The target is a thioesterase family protein from Pseudomonadota.

Target sequence: MLSTRRSLTVEFGHCDPSGIVFNPNYFQWLDFSVHALLAAAGLTLKGLVTERGMDGIPLVDMKAKFFAPSRWGDVLDLEVGFAKLHRSAFEIEHKVWNAGTLAMEAIETRVWTVFDHEAKRIKAKAIPDDIVALFTGEAKGD

Starting minibinder: MKLLLGDIEASPEVKKAFEEKVKRILKNSSGSTLDDIMKVAAALNEVQEEEGGDPPITLRVVFPPDGMDIEEVKEILSEVRNS

This is the structural model for those sequences.
Amino acid sequence: MLSTRRSLTVEFGHCDPSGIVFNPNYFQWLDFSVHALLAAAGLTLKGLVTERGMDGIPLVDMKAKFFAPSRWGDVLDLEVGFAKLHRSAFEIEHKVWNAGTLAMEAIETRVWTVFDHEAKRIKAKAIPDDIVALFTGEAKGD
Amino acid sequence: MKLLLGDIEASPEVKKAFEEKVKRILKNSSGSTLDDIMKVAAALNEVQEEEGGDPPITLRVVFPPDGMDIEEVKEILSEVRNS
């Protein structure tokens, strides 16, 4: 299934006073990685809302494991990819590498939703078949 | 909502204190899932600092999205876990 990589350098402002990455920053970086993954599929959230009738892809479950701290000046490699596709739900896997050592990993579950005008609430809906094909990696960004 | 702390190498008192922090965070949620995760991650920093090292720490949180029926979310997650 489709995946992508990006890297970043840990800046002083990402860290606590001891120079260790403050854990909330990992989750901000994972969120950025999800947008990069969509872009690798040729998609944006704005385009999905405006052109596909999607309401959003809210996060419903997050499982994260932290193995080792990262420090000011470290260069991190962030892997992000679709791990498993269900009817309306999809799992995204993250791995954050620090010089070849796994610093943290996560699996998040998101749901494809639409606004149901009869029920006046958002509801899960099956992921469109052409979007599933993009998530499986049939249309890579290279 | 479900919190899993099975991979934390910490005393029962530390695990209980962390779970209480998470409950308060989610009870007081503004509805922003990213904001809630970031607050939970800050609480996790405290646990890592107290344990003084690199033991694996597992965090799992279930998030009911604003405007979505919680029973629908539970059903979806049940299907995900059974596949």

All structures and outcomes below come from computational prediction, and none was confirmed by experiment.

## Ser83→Asp

Replacing the binder's last residue, Ser83→Asp, left predicted binding essentially unchanged. Serine had hydrogen-bonded to the target's His86 and, through its backbone, to Lys84. Aspartate kept both bonds and also rested against His86, with no evident benefit. The starting design remained the parent sequence.

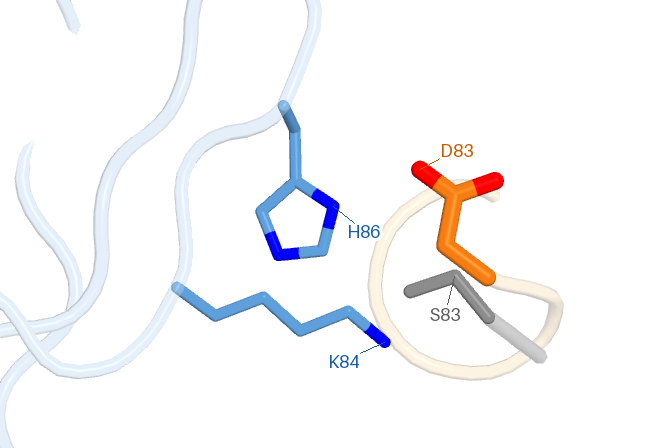
Ser83→Asp beside the target's Lys84 and His86, with the old side chain gray, the new one orange and target residues blue. The close-ups each come from a single predicted structure, whose polar contacts are dashed; some don't hold up in repeat predictions, and the text doesn't count them.

## Glu72→Pro

With Glu72→Pro in the binder's third helix, the variant ranked worse. Glutamate had hydrogen-bonded to the backbone of the target's Ala124. Proline cannot supply that side-chain bond and may also have disturbed the helix, but the variant could not be placed reliably on the target, so its contacts were uncertain.

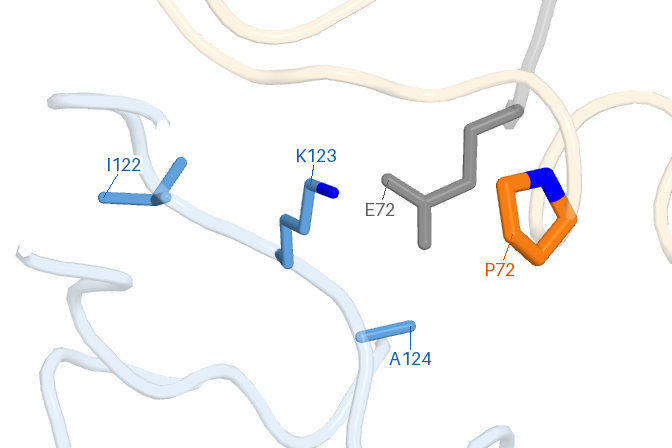
Glu72→Pro near the target's Ile122, Lys123 and Ala124, with the variant overlaid on the earlier pose.

## Val80→Leu

Val80→Leu, later in the same helix, made no real difference to predicted affinity. Valine had leaned on the target's His86, whereas leucine reached Lys84, Glu91 and Thr109 and made a backbone hydrogen bond to Lys84. Elsewhere, binder Gly67 and Ser83 lost their hydrogen bonds to target Ile122 and His86. Gains and losses may have cancelled, and valine stayed.

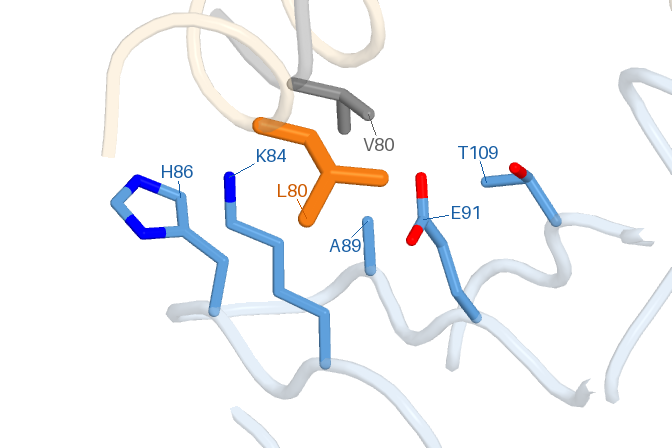
Val80→Leu among the target's Lys84, His86, Ala89, Glu91 and Thr109.

## Met38→Leu + Asn45→Ser + Arg60→His

Predicted binding was greatly improved by Met38→Leu + Asn45→Ser + Arg60→His. In the binder's second helix, Leu38 kept methionine's contact with the target's Pro24 and added Phe27. Ser45 preserved asparagine's hydrogen bonds to target Asn23 with a shorter side chain.

On the binder's second strand, Arg60 had formed a salt bridge with target Asp61 but also sat near the positive Lys63. Histidine, usually neutral, hydrogen-bonded to Asp61 without that charge conflict. Better hydrophobic packing and less repulsion could both have helped, though no replacement was tested alone. This variant became the parent sequence.

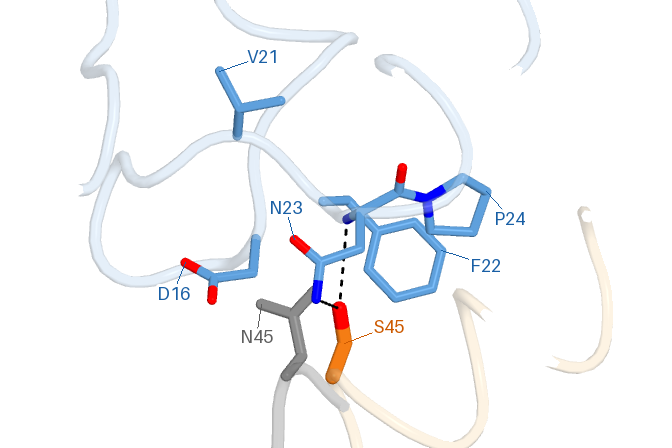
Asn45→Ser with the target's Asp16, Val21, Phe22, Asn23 and Pro24.

## Leu34→Ala

The modelled interaction got weaker with Leu34→Ala in the binder's second helix. Leucine had lain against the target's Asp31, while alanine found no lasting contact. Binder Thr33 also lost target Leu59, and binder Leu38 and Leu59 lost target Phe27, suggesting that the larger side chain supported the surrounding packing.

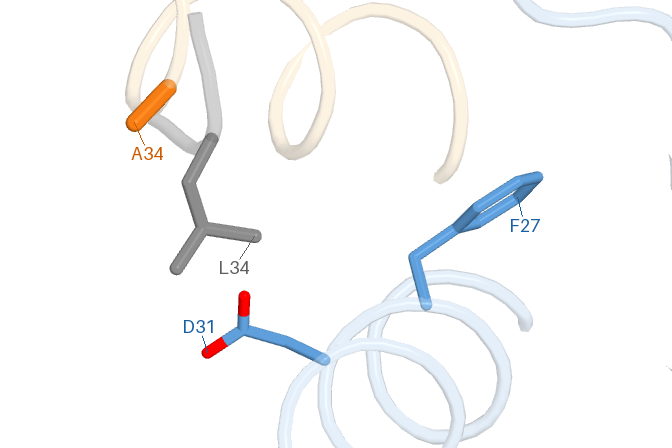
Leu34→Ala next to the target's Phe27 and Asp31.

## Val61→Ile

Val61→Ile, on the binder's second strand, lowered predicted affinity. Both residues made a backbone hydrogen bond with the target's Met62, but the variant lost the contact between binder Leu59 and target Phe27. The extra carbon may have nudged neighboring side chains out of place.

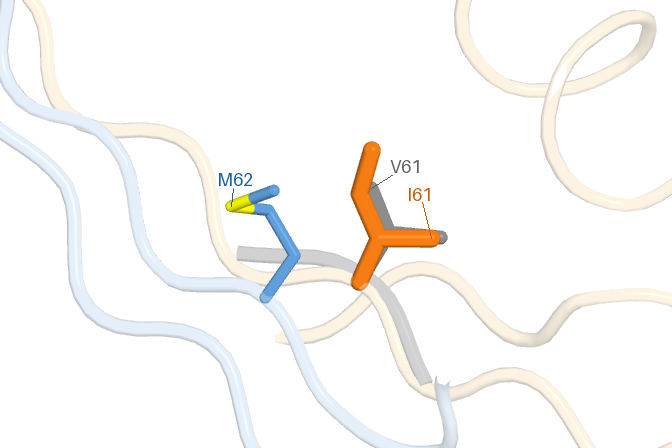
Val61→Ile opposite the target's Met62.

## Ala43→Val

Predicted affinity increased with Ala43→Val in the binder's second helix. Neither residue touched the target consistently, although nearby binder Ser45 now settled against target Asn23. Any benefit was probably indirect, perhaps through the seating of the helix. Val43 joined the parent sequence.

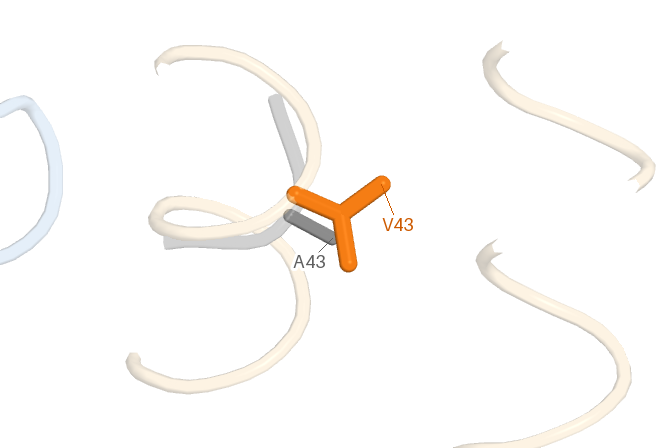
Ala43→Val, with no target residue near enough to be drawn.

## Thr58→Glu

Thr58→Glu on the binder's second strand made the modelled interaction much weaker. Threonine had rested against the target's Lys63, whereas glutamate lay against Lys65 without forming a salt bridge. Binder Ser45 also lost its packing with target Asn23. Threonine's branched side chain favors strand geometry, which may have mattered more than an opposite charge near the lysines.

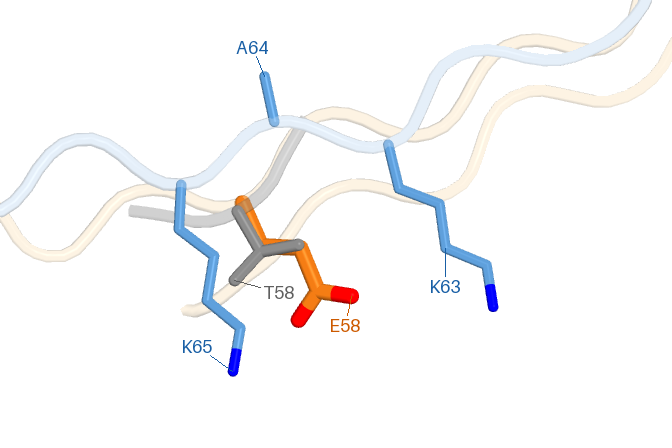
Thr58→Glu across from the target's Lys63, Ala64 and Lys65.

## Thr33→Pro

The variant with Thr33→Pro, in the binder's second helix, ranked better. Threonine had only grazed the target's Leu59, while the nonpolar proline ring sat against it. Binder Phe63 gained contacts with target Leu59 and Asp61, and binder His60 with Asp61, although binder Ile37 and Leu59 each lost a hydrophobic partner. Proline is often tolerated near the start of a helix, which may explain its fit here. Pro33 was carried into the parent sequence.

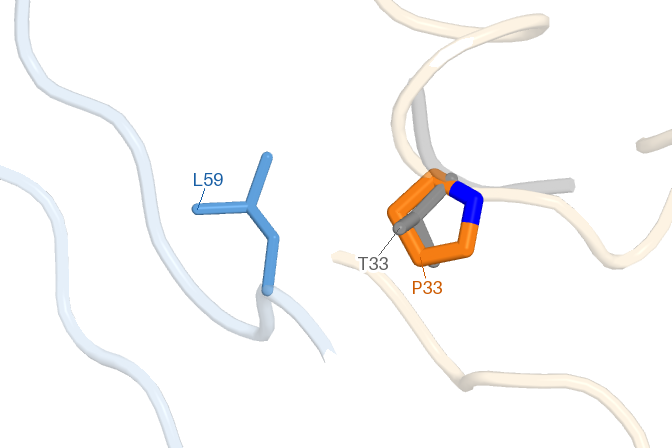
Thr33→Pro beside the target's Leu59.

## Ile57→Val

Predicted binding was reduced by Ile57→Val on the binder's second strand. The backbone hydrogen bond with the target's Phe66 survived, and binder Ser83 even gained a bond to target Lys84. These contacts did not explain the decline.

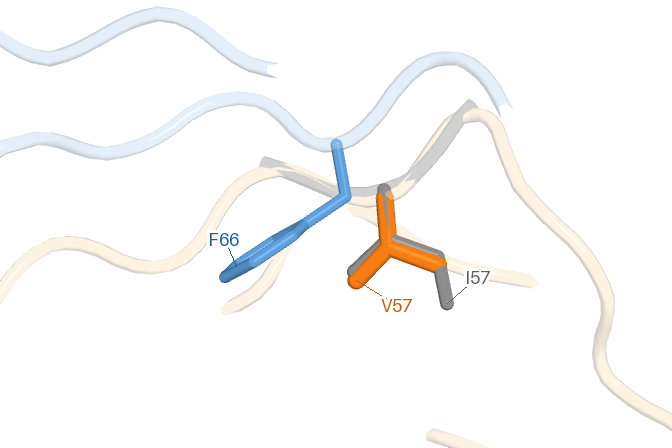
Ile57→Val next to the target's Phe66.

## Met68→Phe

Met68→Phe, in the loop after the binder's second strand, sharply decreased predicted affinity. Methionine had nestled against the target's Val111, Thr113 and Ala124. Phenylalanine kept these and also reached Pro58, Val60, Ile122 and Lys123. Target Asp61 gained a salt bridge with binder Arg81 but lost its packing with binder His60. More contact did not mean a better fit, perhaps because the rigid ring could not adapt to this site as flexible methionine had.

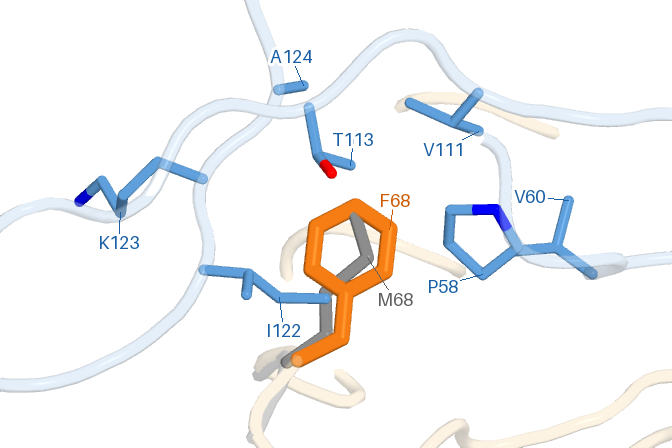
Met68→Phe among the target's Pro58, Val60, Val111, Thr113, Ile122, Lys123 and Ala124.

## Gln48→Arg + Glu49→Met + Met68→Phe

Gln48→Arg + Glu49→Met + Met68→Phe ranked far worse than the parent sequence. In the binder's second helix, Arg48 kept glutamine's hydrogen bond to the target's Asn23. Met49 traded glutamate's like-charge approach to target Asp16 for packing against Asp16 and Pro17. Phe68 again spread across more of the target, while binder Phe63 lost target Asp61 and Met62. Since Phe68 had been costly alone, it may have masked any benefit from removing the repulsion.

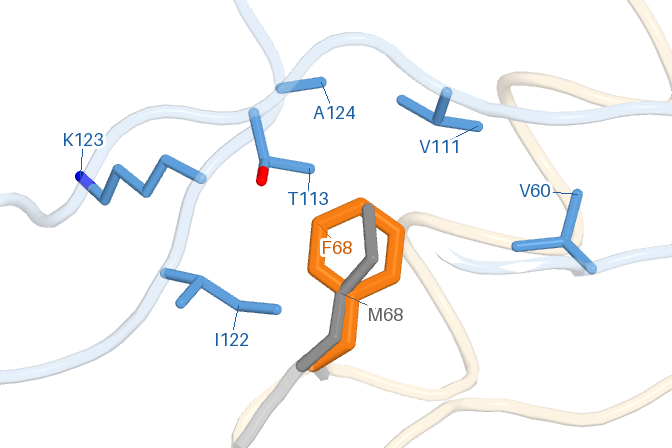
Met68→Phe with the target's Val60, Val111, Thr113, Ile122, Lys123 and Ala124.

## Gln48→Arg + Phe63→Met + Met68→Phe

Predicted affinity was much lower with Gln48→Arg + Phe63→Met + Met68→Phe in the binder. This time Arg48 merely brushed the target's Asn23, losing the hydrogen bond. Met63 kept the backbone bond to target Val60 but gave up phenylalanine's packing along target Leu59 through Met62. Phe68 again reached further than methionine, though it lost target Ala124. Its presence left the cost of the other replacements unknown.

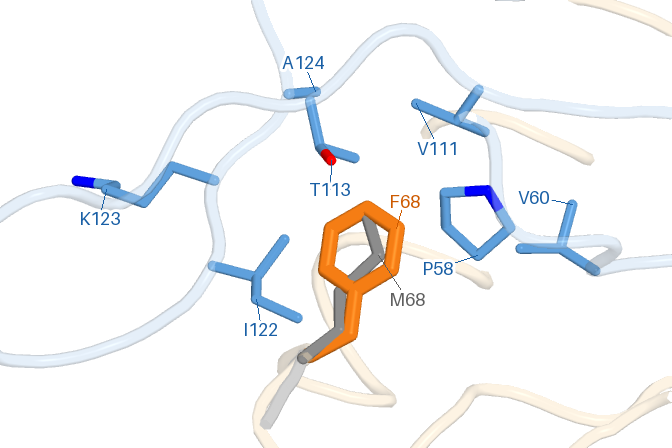
Met68→Phe with the target's Pro58, Val60, Val111, Thr113, Ile122 and Lys123.

## Ile37→Val + Glu72→Ala + Val80→Ile

Combining Ile37→Val + Glu72→Ala + Val80→Ile in the binder's helices strongly reduced predicted binding. Val37 still met the target's Phe27, and Ile80 still met His86. Ala72 lost glutamate's hydrogen bond to target Ala124, and binder His60 and Phe63 lost packing with target Asp61. The missing bond was a plausible contributor, consistent with the proline variant, but its effect was not isolated.

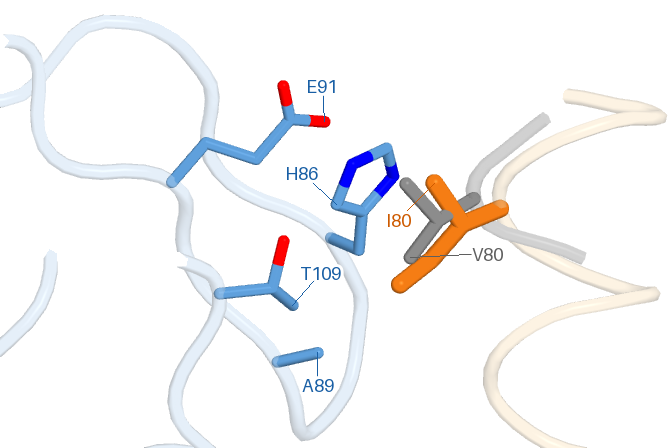
Val80→Ile near the target's His86, Ala89, Glu91 and Thr109.

## Ala42→His

With Ala42→His in the binder's second helix, the modelled interaction got much weaker. Histidine touched the target's Phe22, as alanine had, while binder Ser45 lost its packing against target Asn23. The bulkier ring may have kept the helix from sitting close.

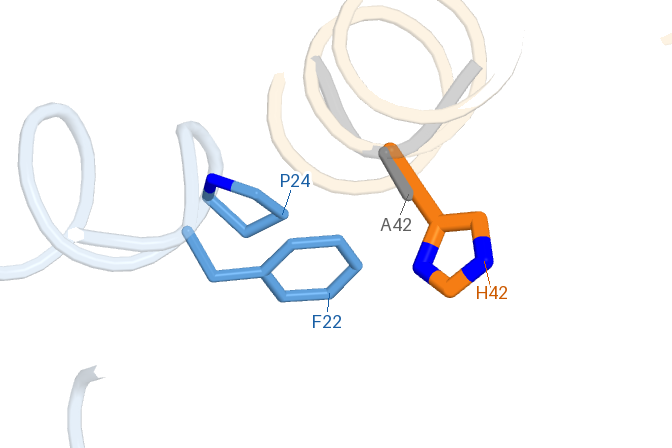
Ala42→His beside the target's Phe22 and Pro24.

## Asp69→Tyr

Asp69→Tyr, in the loop before the binder's third helix, brought a large decrease in predicted affinity. Aspartate had only skimmed the target's Arg121, and tyrosine lay against it. However, binder Gly67 lost its backbone hydrogen bond to target Ile122, and binder His60 and Phe63 lost packing with target Asp61. Accommodating the ring may have displaced the loop, and removing a negative charge near arginine could have added to the cost.

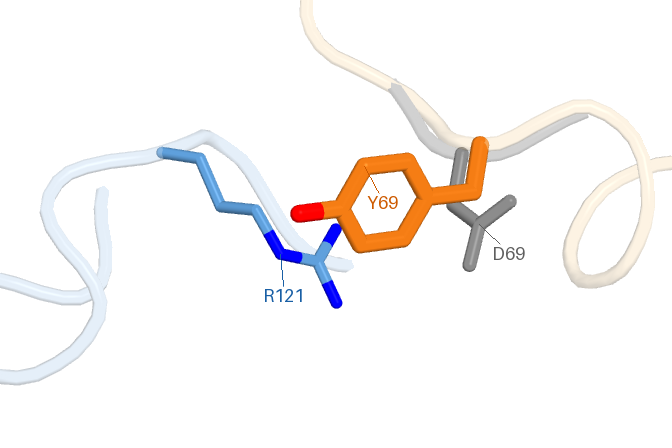
Asp69→Tyr next to the target's Arg121.

## Ala41→Phe + Leu59→Thr + Val61→Ala

The variant carrying Ala41→Phe + Leu59→Thr + Val61→Ala ranked much worse. On the binder's second helix, Phe41 kept alanine's contacts with the target's Asn23, Pro24 and Phe27 and added Phe66. On the strand, Thr59 and Ala61 retained their backbone bonds to target Ala64 and Met62. Binder Pro33, Leu34 and Pro55 all lost target contacts. Enlarging the helix face while shrinking the strand's side chains may have shifted the binder, but no single replacement could be blamed.

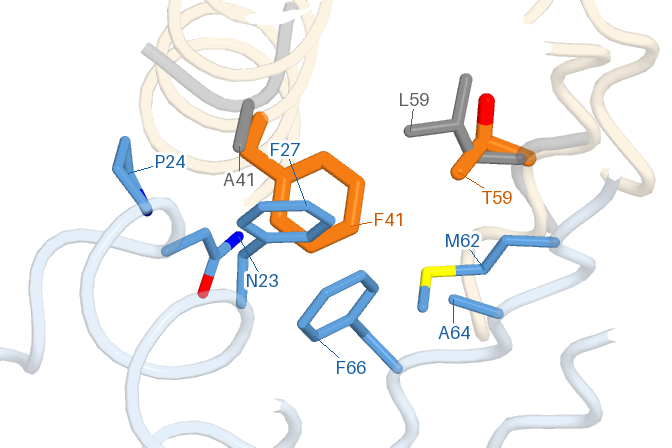
Ala41→Phe and Leu59→Thr with the target's Asn23, Pro24, Phe27, Met62, Ala64 and Phe66.

## Leu44→Ile + Ile57→Leu + Val80→Leu

Predicted binding was greatly reduced by Leu44→Ile + Ile57→Leu + Val80→Leu. In the binder's second helix, Ile44 lost leucine's contact with the target's Phe66 and only just reached Asn23. Binder Leu57 kept the backbone bond to Phe66, while Leu80 widened its contacts around target Lys84 and His86. Leu80 had been neutral in an earlier parent sequence, so the replacements near Phe66 seemed the likelier cause.

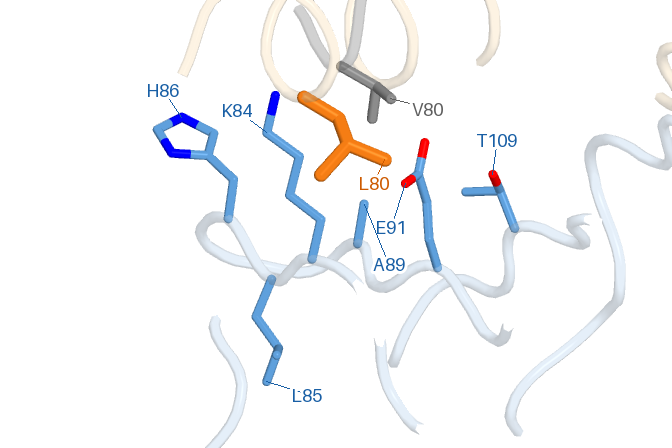
Val80→Leu among the target's Lys84, Leu85, His86, Ala89, Glu91 and Thr109.

## Ile76→Met

Ile76→Met in the binder's third helix gave lower predicted affinity. Isoleucine had pressed against the target's Val111, whereas methionine held no stable contact. Binder Phe63 lost some packing, and binder Gly67 lost its bond to target Ile122. A compact, branched side chain apparently suited this spot better.

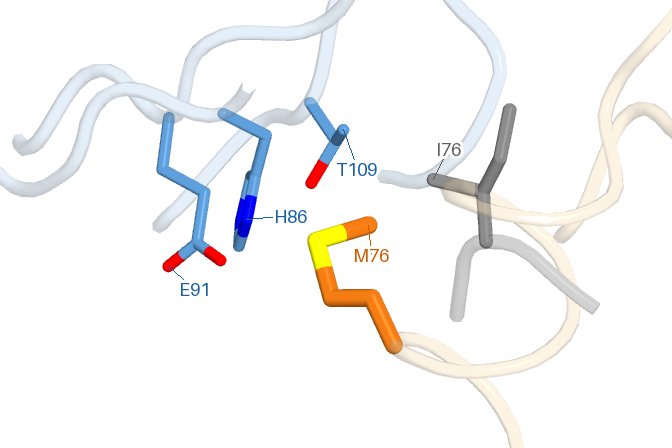
Ile76→Met near the target's His86, Glu91 and Thr109, with the old binder overlaid on the new pose.

## The best design and what the target favors

The best design carried Thr33→Pro + Met38→Leu + Ala43→Val + Asn45→Ser + Arg60→His. It ranked far better than the start, with a confidently predicted interface.

Final sequence: MKLLLGDIEASPEVKKAFEEKVKRILKNSSGSPLDDILKVAAVLSEVQEEEGGDPPITLHVVFPPDGMDIEEVKEILSEVRNS

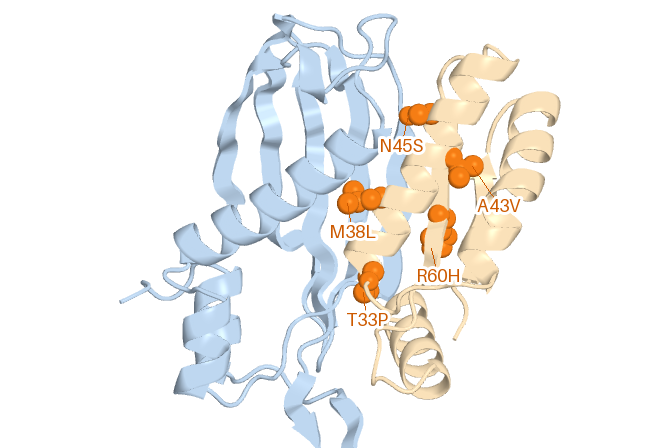
The final complex, with the target pale blue, the binder pale orange and side chains that differ from the start as orange spheres.

The predictions favor a binder strand that pairs with the target's Val60, Met62, Ala64 and Phe66 through the backbones of binder Phe63, Val61, Leu59 and Ile57. Side chains matter even when those bonds survive: Ile57, Thr58 and Val61 each ranked above their single replacements. His60, facing target Asp61 and Lys63, belonged to the most successful combination.

Along the binder's second helix, the predictions favor nonpolar Pro33, Leu34, Ile37 and Leu38 against the target's Leu59, Asp31, Phe27 and Pro24, with Leu44 on Phe66. They also favor a small residue at binder position 42, valine at 43 away from the target, and polar Ser45 and Gln48 bonding to target Asn23.

At the other end, the modelled interface does best with flexible binder Met68 and branched Ile76 against target Val111, and with Glu72 bonding to the backbone of target Ala124. Binder positions 80 and 83 allow some variation. The predictions argue most clearly against bulky rings at binder positions 42, 68 and 69 and glutamate at 58, even where these appear to offer more contact or a complementary charge.